# Side chains for a mixed polar and hydrophobic site on a TraR/DksA regulator

The site on this TraR/DksA family transcriptional regulator from Micromonosporaceae posed a problem of mixed chemistry. Its leucine, isoleucine, valine and proline side chains lay among glutamates, arginines and glutamines, so a binder had to cover greasy surface without stranding the polar groups beside it.

Target sequence: MSTELQGRNTSEWIEQARVQLADQLDMHRAQLTELTDDTGDPRDAHTQAALIVAARRGYDQAVEALARIAEGRYGRCDKCGGDIPRERLEILPHARYCVPCTS

The starting design, a 67-residue minibinder with two helices: NKDKKQKIILKAYRLFKIIIKILYDIIKKLASKNGKNSKRTPIIGNIILEQAKEAFDKFLARLFNAQ

In silico complex, binder last:
Amino acid sequence: MSTELQGRNTSEWIEQARVQLADQLDMHRAQLTELTDDTGDPRDAHTQAALIVAARRGYDQAVEALARIAEGRYGRCDKCGGDIPRERLEILPHARYCVPCTS
Amino acid sequence: NKDKKQKIILKAYRLFKIIIKILYDIIKKLASKNGKNSKRTPIIGNIILEQAKEAFDKFLARLFNAQ
């Protein structure tokens, strides 16, 4: 009972994370398309560049997190191998470290 | 103690998720009401929210690891 329930719950939350990350990937792709449109005010150039950098970072983080799901490593700390809390992954689905290992 | 600290930290993530959802909904409403820059307002708002999530996480990690 608990093993099958535990395995099923793990699969469900990881699949929810995969869908969320795929949506984030699409969102960041759309942001990059909109931000790199050739219509731009020169006065906003430094702000525009900062927004592009931020959107690119989000895109790359989603790609890496999706790769971690495909490799069966999602939700495990890269330093200690412990579990990353689901509550943290709901806020930062790209998190690679548990809270103790983050600093 | 460590178990209490961890429970408080997990509750903080749950509360922050609720706050982020509320802020996201407010940003969407302001973008639709304000016709100017309607495409850019949600982009800027979403990026700011992502940065706020990372700052919040860093803050909680410091509190958990502080000695």

Nothing here was measured: every structure was computed, and every statement about binding was inferred from those predictions. Each step applied several binder swaps to the incumbent, the best design up to that point, so no single swap's effect was isolated.

## Step 1: p.Arg14Asn, p.Ile43Thr, p.Ile47Leu and p.Lys53Glu

On the binder's first helix, Arg14 formed a salt bridge with target Glu87. On its second, Ile43 lay against target Gln31, Glu34 and Leu35, Ile47 against target Leu51 and Ala54, and Lys53 against target Ile91.

By the model's reckoning, the variant was a far weaker binder than the starting design. Thr43 hydrogen-bonded to target Glu34 and Leu47 reached further, to target Gln31 and Ala55, but Asn14 could not keep the salt bridge. That loss, and the acidic Glu53 against target Ile91, may have outweighed the gains.

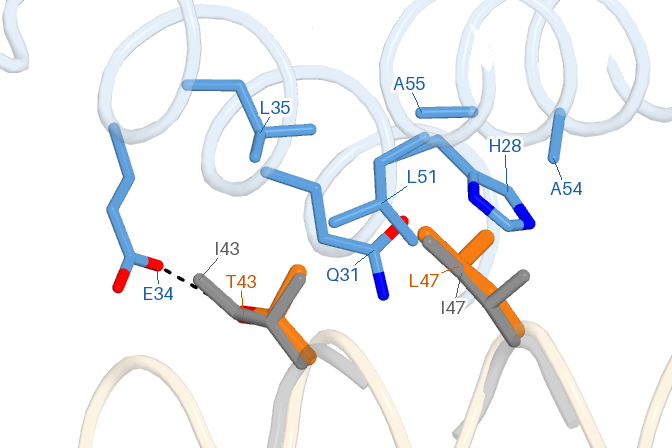
The p.Ile47Leu and p.Ile43Thr swaps near target Gln31, Glu34, Leu35 and Leu51, with old side chains gray, new ones orange and target residues blue. Only one of the repeated predictions is pictured each time, with dashes for its possible hydrogen bonds; a bond that most other predictions lack is treated as absent in the text.

## Step 2: p.Tyr13Lys and p.Ile43Thr

Binder Tyr13, on the first helix, rested on target Glu87, Arg88 and Ile91 and hydrogen-bonded to Arg88. It became lysine, while Ile43, beside target Leu35, again became threonine.

Our model suggested that the pair severely hindered recognition of the target. No reliable binding arrangement emerged, so new contacts could not be read. Both swaps removed nonpolar surface, a plausible cause.

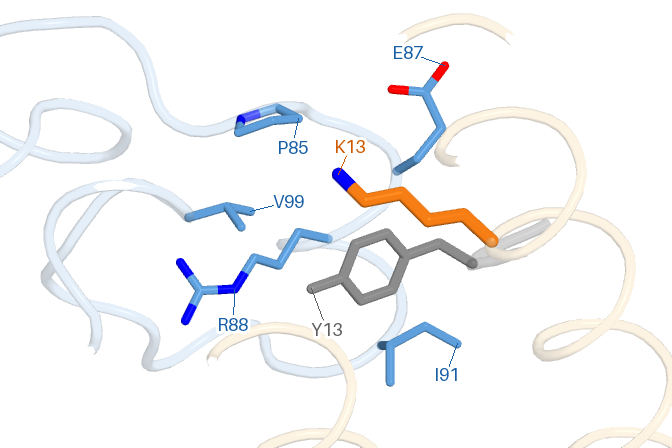
The p.Tyr13Lys swap, overlaid on the earlier design's pose, near target Glu87, Arg88 and Ile91.

## Step 3: p.Tyr13Glu and p.Asp57Gln

Both swaps replaced partners of target Arg88: binder Tyr13 hydrogen-bonded to it, and binder Asp57 formed a salt bridge with it while touching target Leu92.

According to the prediction, the swaps made the binder far worse at holding the target. Again the model could not place it with confidence. Removing the ring and the original salt bridge together probably undermined the grip around target Arg88.

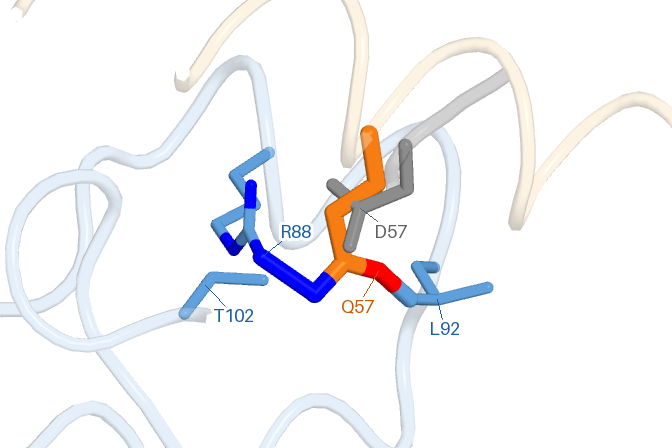
The p.Asp57Gln swap beside target Arg88, Leu92 and Thr102.

## Step 4: p.Lys53Phe and p.Ala61Val

Two second-helix residues gained hydrophobic bulk: binder Lys53, which lay on target Ile91, and Ala61, which met target Thr102.

By the model's reckoning, this variant was a weaker binder than the incumbent. Phe53 only grazed target Ile91 and Leu92. Val61 still met target Thr102, but binder Tyr13 lost its hydrogen bond to target Arg88, suggesting that the added bulk disturbed the neighbouring fit.

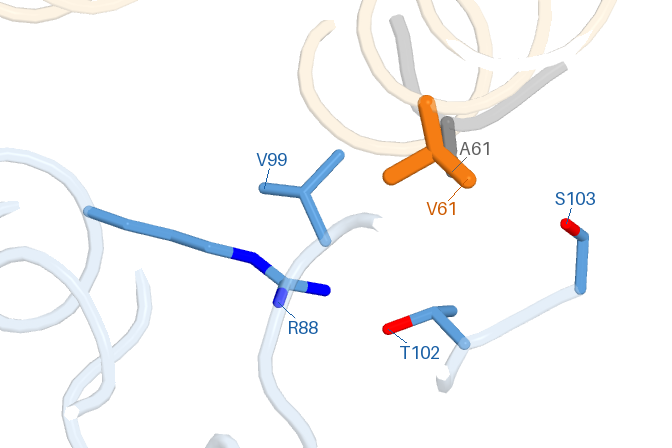
The p.Ala61Val swap among target Arg88, Val99, Thr102 and Ser103.

## Step 5: p.Ile26Leu, p.Asn46Gln, p.Lys53Ile and p.Lys58Gln

Binder Asn46 barely reached target Met27 and Gln31, and Lys53 lay on target Ile91. Binder Ile26 and Lys58 had no lasting partners.

Our model suggested that the set enhanced recognition of the target, and all four swaps were carried forward. Gln46, one carbon longer, settled against target Met27 and hydrogen-bonded to target Gln31. Ile53 covered target Ile91, joined by binder Ile20 and Phe56 as Phe16 withdrew. Gln58 brushed target Thr102 and Ser103, while Leu26 stayed clear. Longer polar reach and a greasier cover for target Ile91 were the likely benefits.

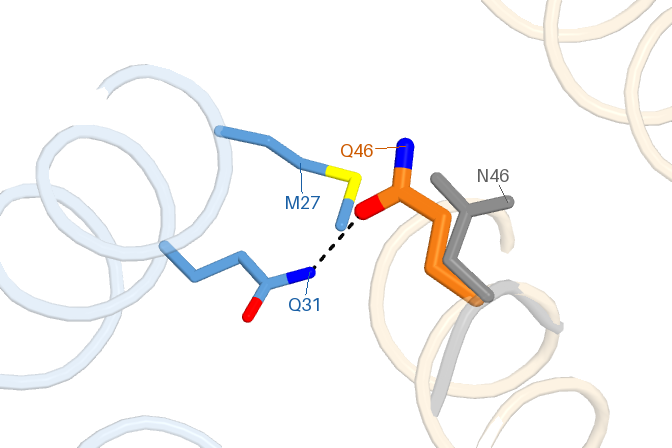
The p.Asn46Gln swap beside target Met27 and Gln31.

## Step 6: p.Lys17Asn, p.Ile43Thr, p.Ile47Ser and p.Ile53Val

Binder Lys17 formed a salt bridge with target Glu90 and touched Ile91. The binder's three isoleucines covered, respectively, the target's Leu35, Leu51 and Ile91 regions. All four side chains were shortened.

According to the prediction, this made the binder much worse at holding the target. Asn17 offered target Glu90 only a hydrogen bond, Thr43 left target Glu34 and Leu35, and Ser47 scarcely reached target Leu51. Val53 stayed on target Ile91. Thinner packing and the lost charge pair probably both contributed.

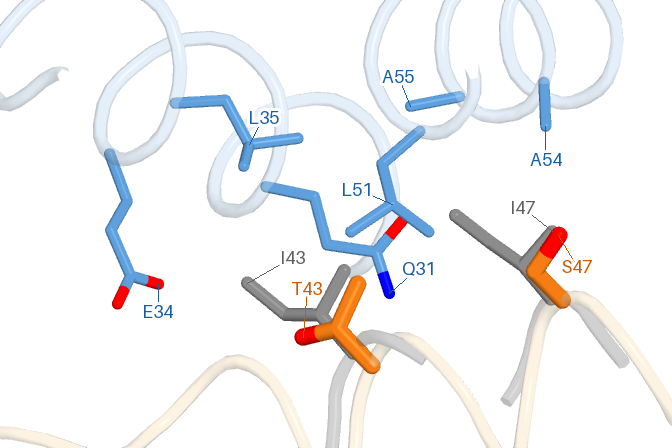
The p.Ile43Thr and p.Ile47Ser swaps near target Gln31, Leu35, Leu51 and Ala54.

## Step 7: p.Lys39Ile, p.Ile47Phe, p.Glu54Leu and p.Ala61Lys

Binder Lys39 formed a salt bridge with target Glu34, and binder Glu54 paired with target Arg57 and His94. Binder Ile47 sat on target Leu51 and Ala54, and Ala61 on target Thr102.

By the model's reckoning, the variant was a far weaker binder than the incumbent. The binder shifted, and neither Phe47 nor Leu54 kept a stable contact. Ile39 touched target Glu34 and Leu35, and Lys61 hydrogen-bonded to the backbone of target Thr102, apparently too little to replace the lost salt bridges and packing.

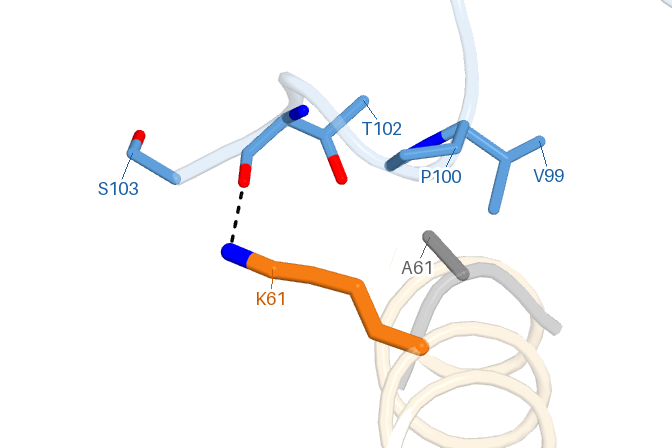
The p.Ala61Lys swap near target Val99, Pro100, Thr102 and Ser103.

## Step 8: p.Ile43Arg and p.Gln58Leu

Binder Ile43, against target Gln31, Glu34 and Leu35, became arginine. Gln58, at the fringe of target Thr102 and Ser103, became leucine.

Our model suggested that the pair hindered recognition of the target. Arg43 gained a salt bridge to target Glu34 and a backbone hydrogen bond with Gln31, but abandoned Leu35. Binder Gln46 lost its bond to target Gln31, and Leu58 remained marginal. The new charge pair seemed a poor trade for isoleucine's fit.

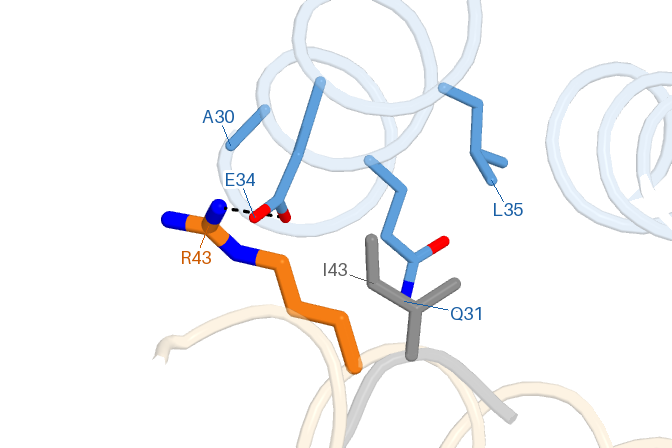
The p.Ile43Arg swap beside target Gln31, Glu34 and Leu35.

## Step 9: p.Phe16Leu and p.Lys39Leu

Leucine replaced both binder Phe16, by then only skimming target Ile91, and Lys39, the salt-bridge partner of target Glu34.

According to the prediction, the swaps made the binder worse at holding the target. Leu16 packed against target Ile91, but binder Phe56 lost that contact. Leu39 still touched target Glu34 without offering it a countercharge, a likely cost shared with the earlier isoleucine.

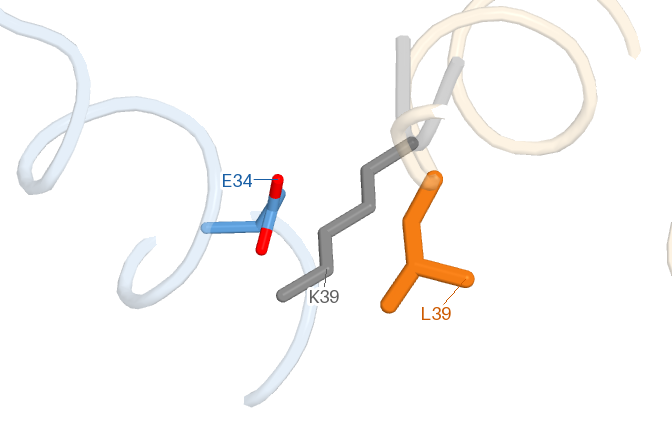
The p.Lys39Leu swap beside target Glu34.

## Step 10: p.Arg62Asp and p.Phe64Tyr

Near the end of the second helix, binder Arg62 had no steady partner, while Phe64 lay on target Val99 and Pro100.

By the model's reckoning, this variant was a stronger binder than the incumbent, and both swaps were kept. Tyr64 preserved the ring's packing and Asp62 stayed off the target, so the contacts did not explain the gain.

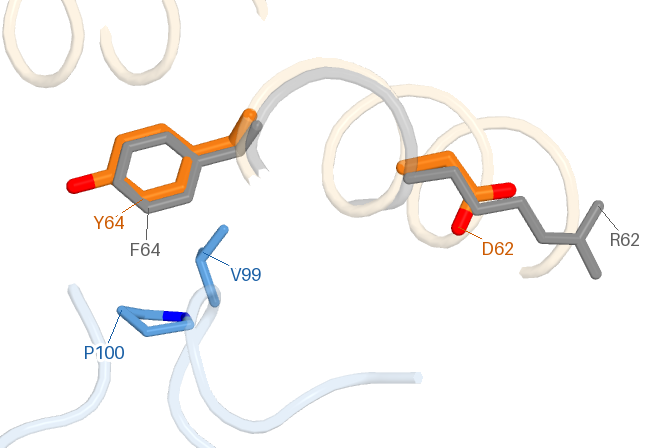
The p.Phe64Tyr and p.Arg62Asp swaps, with target Val99 and Pro100.

## Step 11: p.Tyr13Leu, p.Gln46Arg, p.Ile47Ser and p.Ala61Met

Binder Tyr13 and Gln46 hydrogen-bonded to target Arg88 and Gln31, respectively. Binder Ile47 covered target Leu51 and Ala54, and Ala61 touched target Thr102.

Our model suggested that the set hindered recognition of the target. Leu13 found target Ile91 and Leu92, Arg46 kept target Met27, and Met61 reached target Val99 and Ser103. However, both original hydrogen bonds disappeared, and Ser47 touched only target Gln31. Greasy contact alone apparently could not replace a tyrosine that both packed and hydrogen-bonded.

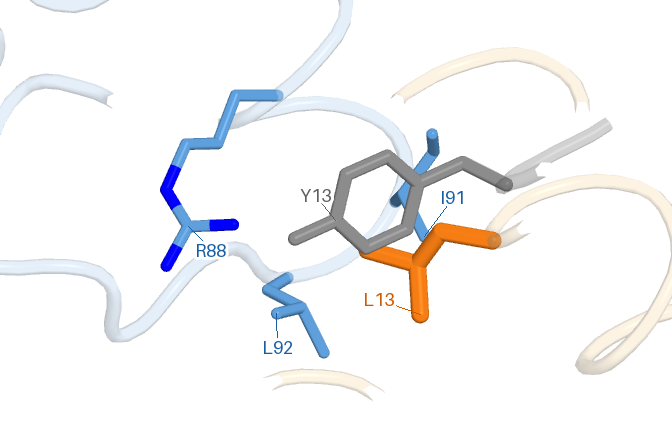
The p.Tyr13Leu swap near target Arg88, Ile91 and Leu92, with the old binder overlaid on the new pose.

## Step 12: p.Gln6Met and p.Glu50Gln

Binder Gln6, early in the first helix, made no consistent contact. Glu50, on the second, hydrogen-bonded to target His28.

According to the prediction, the swaps made the binder better at holding the target, and the variant became the incumbent. Met6 packed against target Val99. Gln50 gave up the hydrogen bond and only brushed target Gln24, Leu92 and His94, while binder Glu54 lost its bond to His94. The added hydrophobic contact may have outweighed these losses, though removing a charge could also have helped.

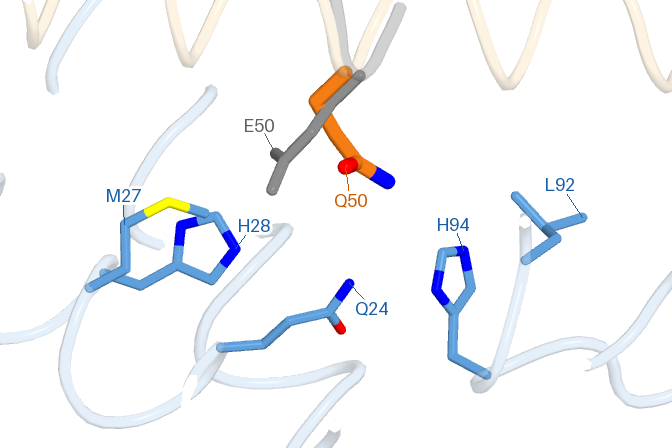
The p.Glu50Gln swap among target Gln24, His28, Leu92 and His94.

## Step 13: p.Ile43His and p.Ala61Glu

Polar side chains replaced binder Ile43, on target Gln31, Glu34 and Leu35, and Ala61, on target Thr102.

By the model's reckoning, the variant was a weaker binder than the incumbent. His43 hydrogen-bonded to target Glu34 but left Leu35. Glu61 formed a salt bridge with target Arg88, while binder Tyr13 lost its hydrogen bond and Asp57 its packing there. The newcomer may have competed with the arginine's existing partners.

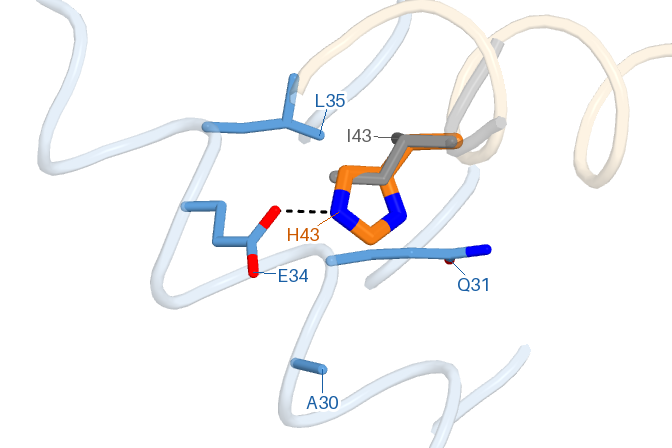
The p.Ile43His swap beside target Gln31, Glu34 and Leu35.

## Step 14: p.Ser32Ala and p.Asn34Ser

Neither binder Ser32, late in the first helix, nor binder Asn34, in the connecting loop, held the target.

Our model suggested that the pair had little effect on recognition, and the incumbent stayed. Both replacements also remained off the interface, which probably explained the tolerance.

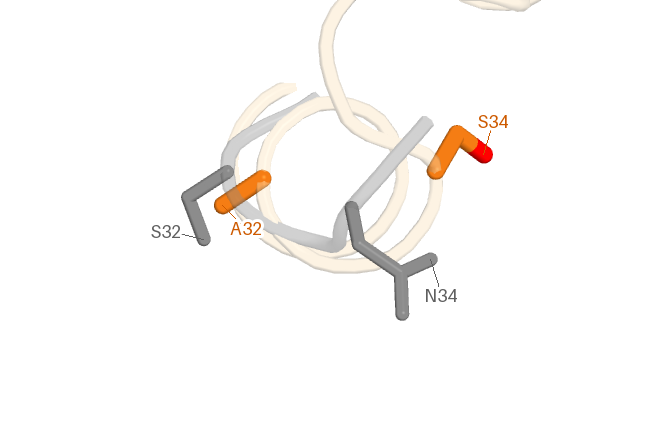
The p.Ser32Ala and p.Asn34Ser swaps, with no target residue close enough to draw.

## Step 15: p.Gly35Lys and p.Ser38Pro

Binder Gly35, in the loop, and Ser38, at the start of the second helix, had no regular target contacts.

According to the prediction, the swaps left the binder about as good at holding the target, and they were not kept. Neither new residue engaged the target, though binder Asp57 lost packing against target Arg88. Proline often fits a helix's first turn, which may explain why it was tolerated.

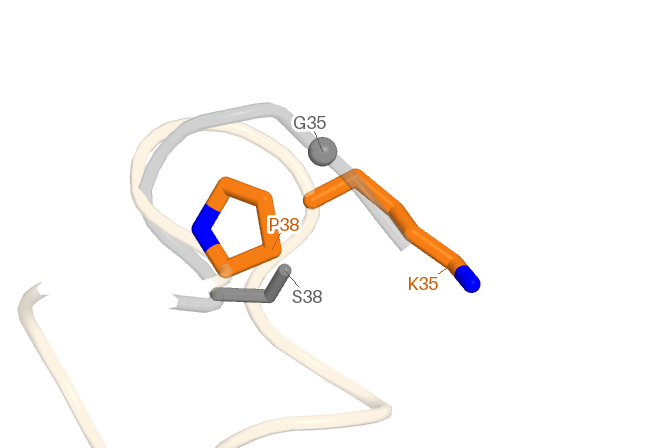
The p.Gly35Lys and p.Ser38Pro swaps, with no target residue within drawing range.

## Step 16: p.Lys29Ile and p.Ala52Gly

Binder Lys29 and Ala52, one on each helix, lacked persistent target partners.

By the model's reckoning, the variant was about as good a binder as the incumbent, which was retained. Neither replacement gained a contact, and any cost of glycine within the helix was not evident.

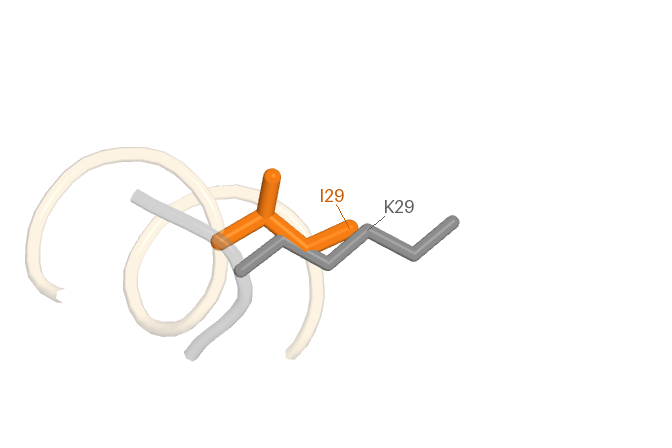
The p.Lys29Ile swap, with no target residue near enough to show.

## The resulting design

The best design came from step 12 and carried p.Gln6Met, p.Ile26Leu, p.Asn46Gln, p.Glu50Gln, p.Lys53Ile, p.Lys58Gln, p.Arg62Asp and p.Phe64Tyr. It was predicted to bind far better than the start, with a confidently modelled interface.

Final sequence: NKDKKMKIILKAYRLFKIIIKILYDLIKKLASKNGKNSKRTPIIGQIILQQAIEAFDQFLADLYNAQ

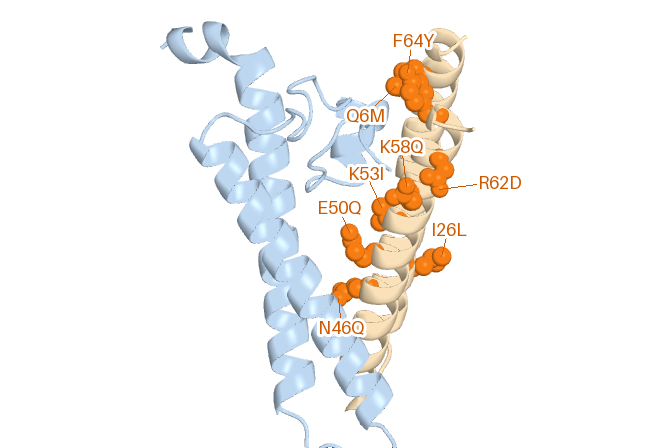
The whole final complex, with the target pale blue, the binder pale orange and side chains that differ from the start as orange spheres.

## What this target wants from a binder

The predictions favored hydrophobic cover for the target's greasy patches: binder Ile43 on target Leu35, Ile44 and Ile47 on target Leu51, and Ile53 with Ile20 and Phe56 on target Ile91. Binder Met6 met target Val99, and Tyr64 covered target Val99 and Pro100.

Around those patches, they favored matched polar partners. Binder Tyr13 and Asp57 held target Arg88, while binder Arg14, Lys17 and Lys39 faced target Glu87, Glu90 and Glu34, respectively. Binder Glu54 paired with target Arg57, and Gln46 reached target Gln31.

With the caveat that swaps always came in groups, the predictions argued against replacing binder Tyr13 or Ile47, putting polar residues at position 43, enlarging Ala61, or removing the charges that faced opposite charges on the target. The positions tried in and around the binder's loop tolerated change but offered no predicted gain.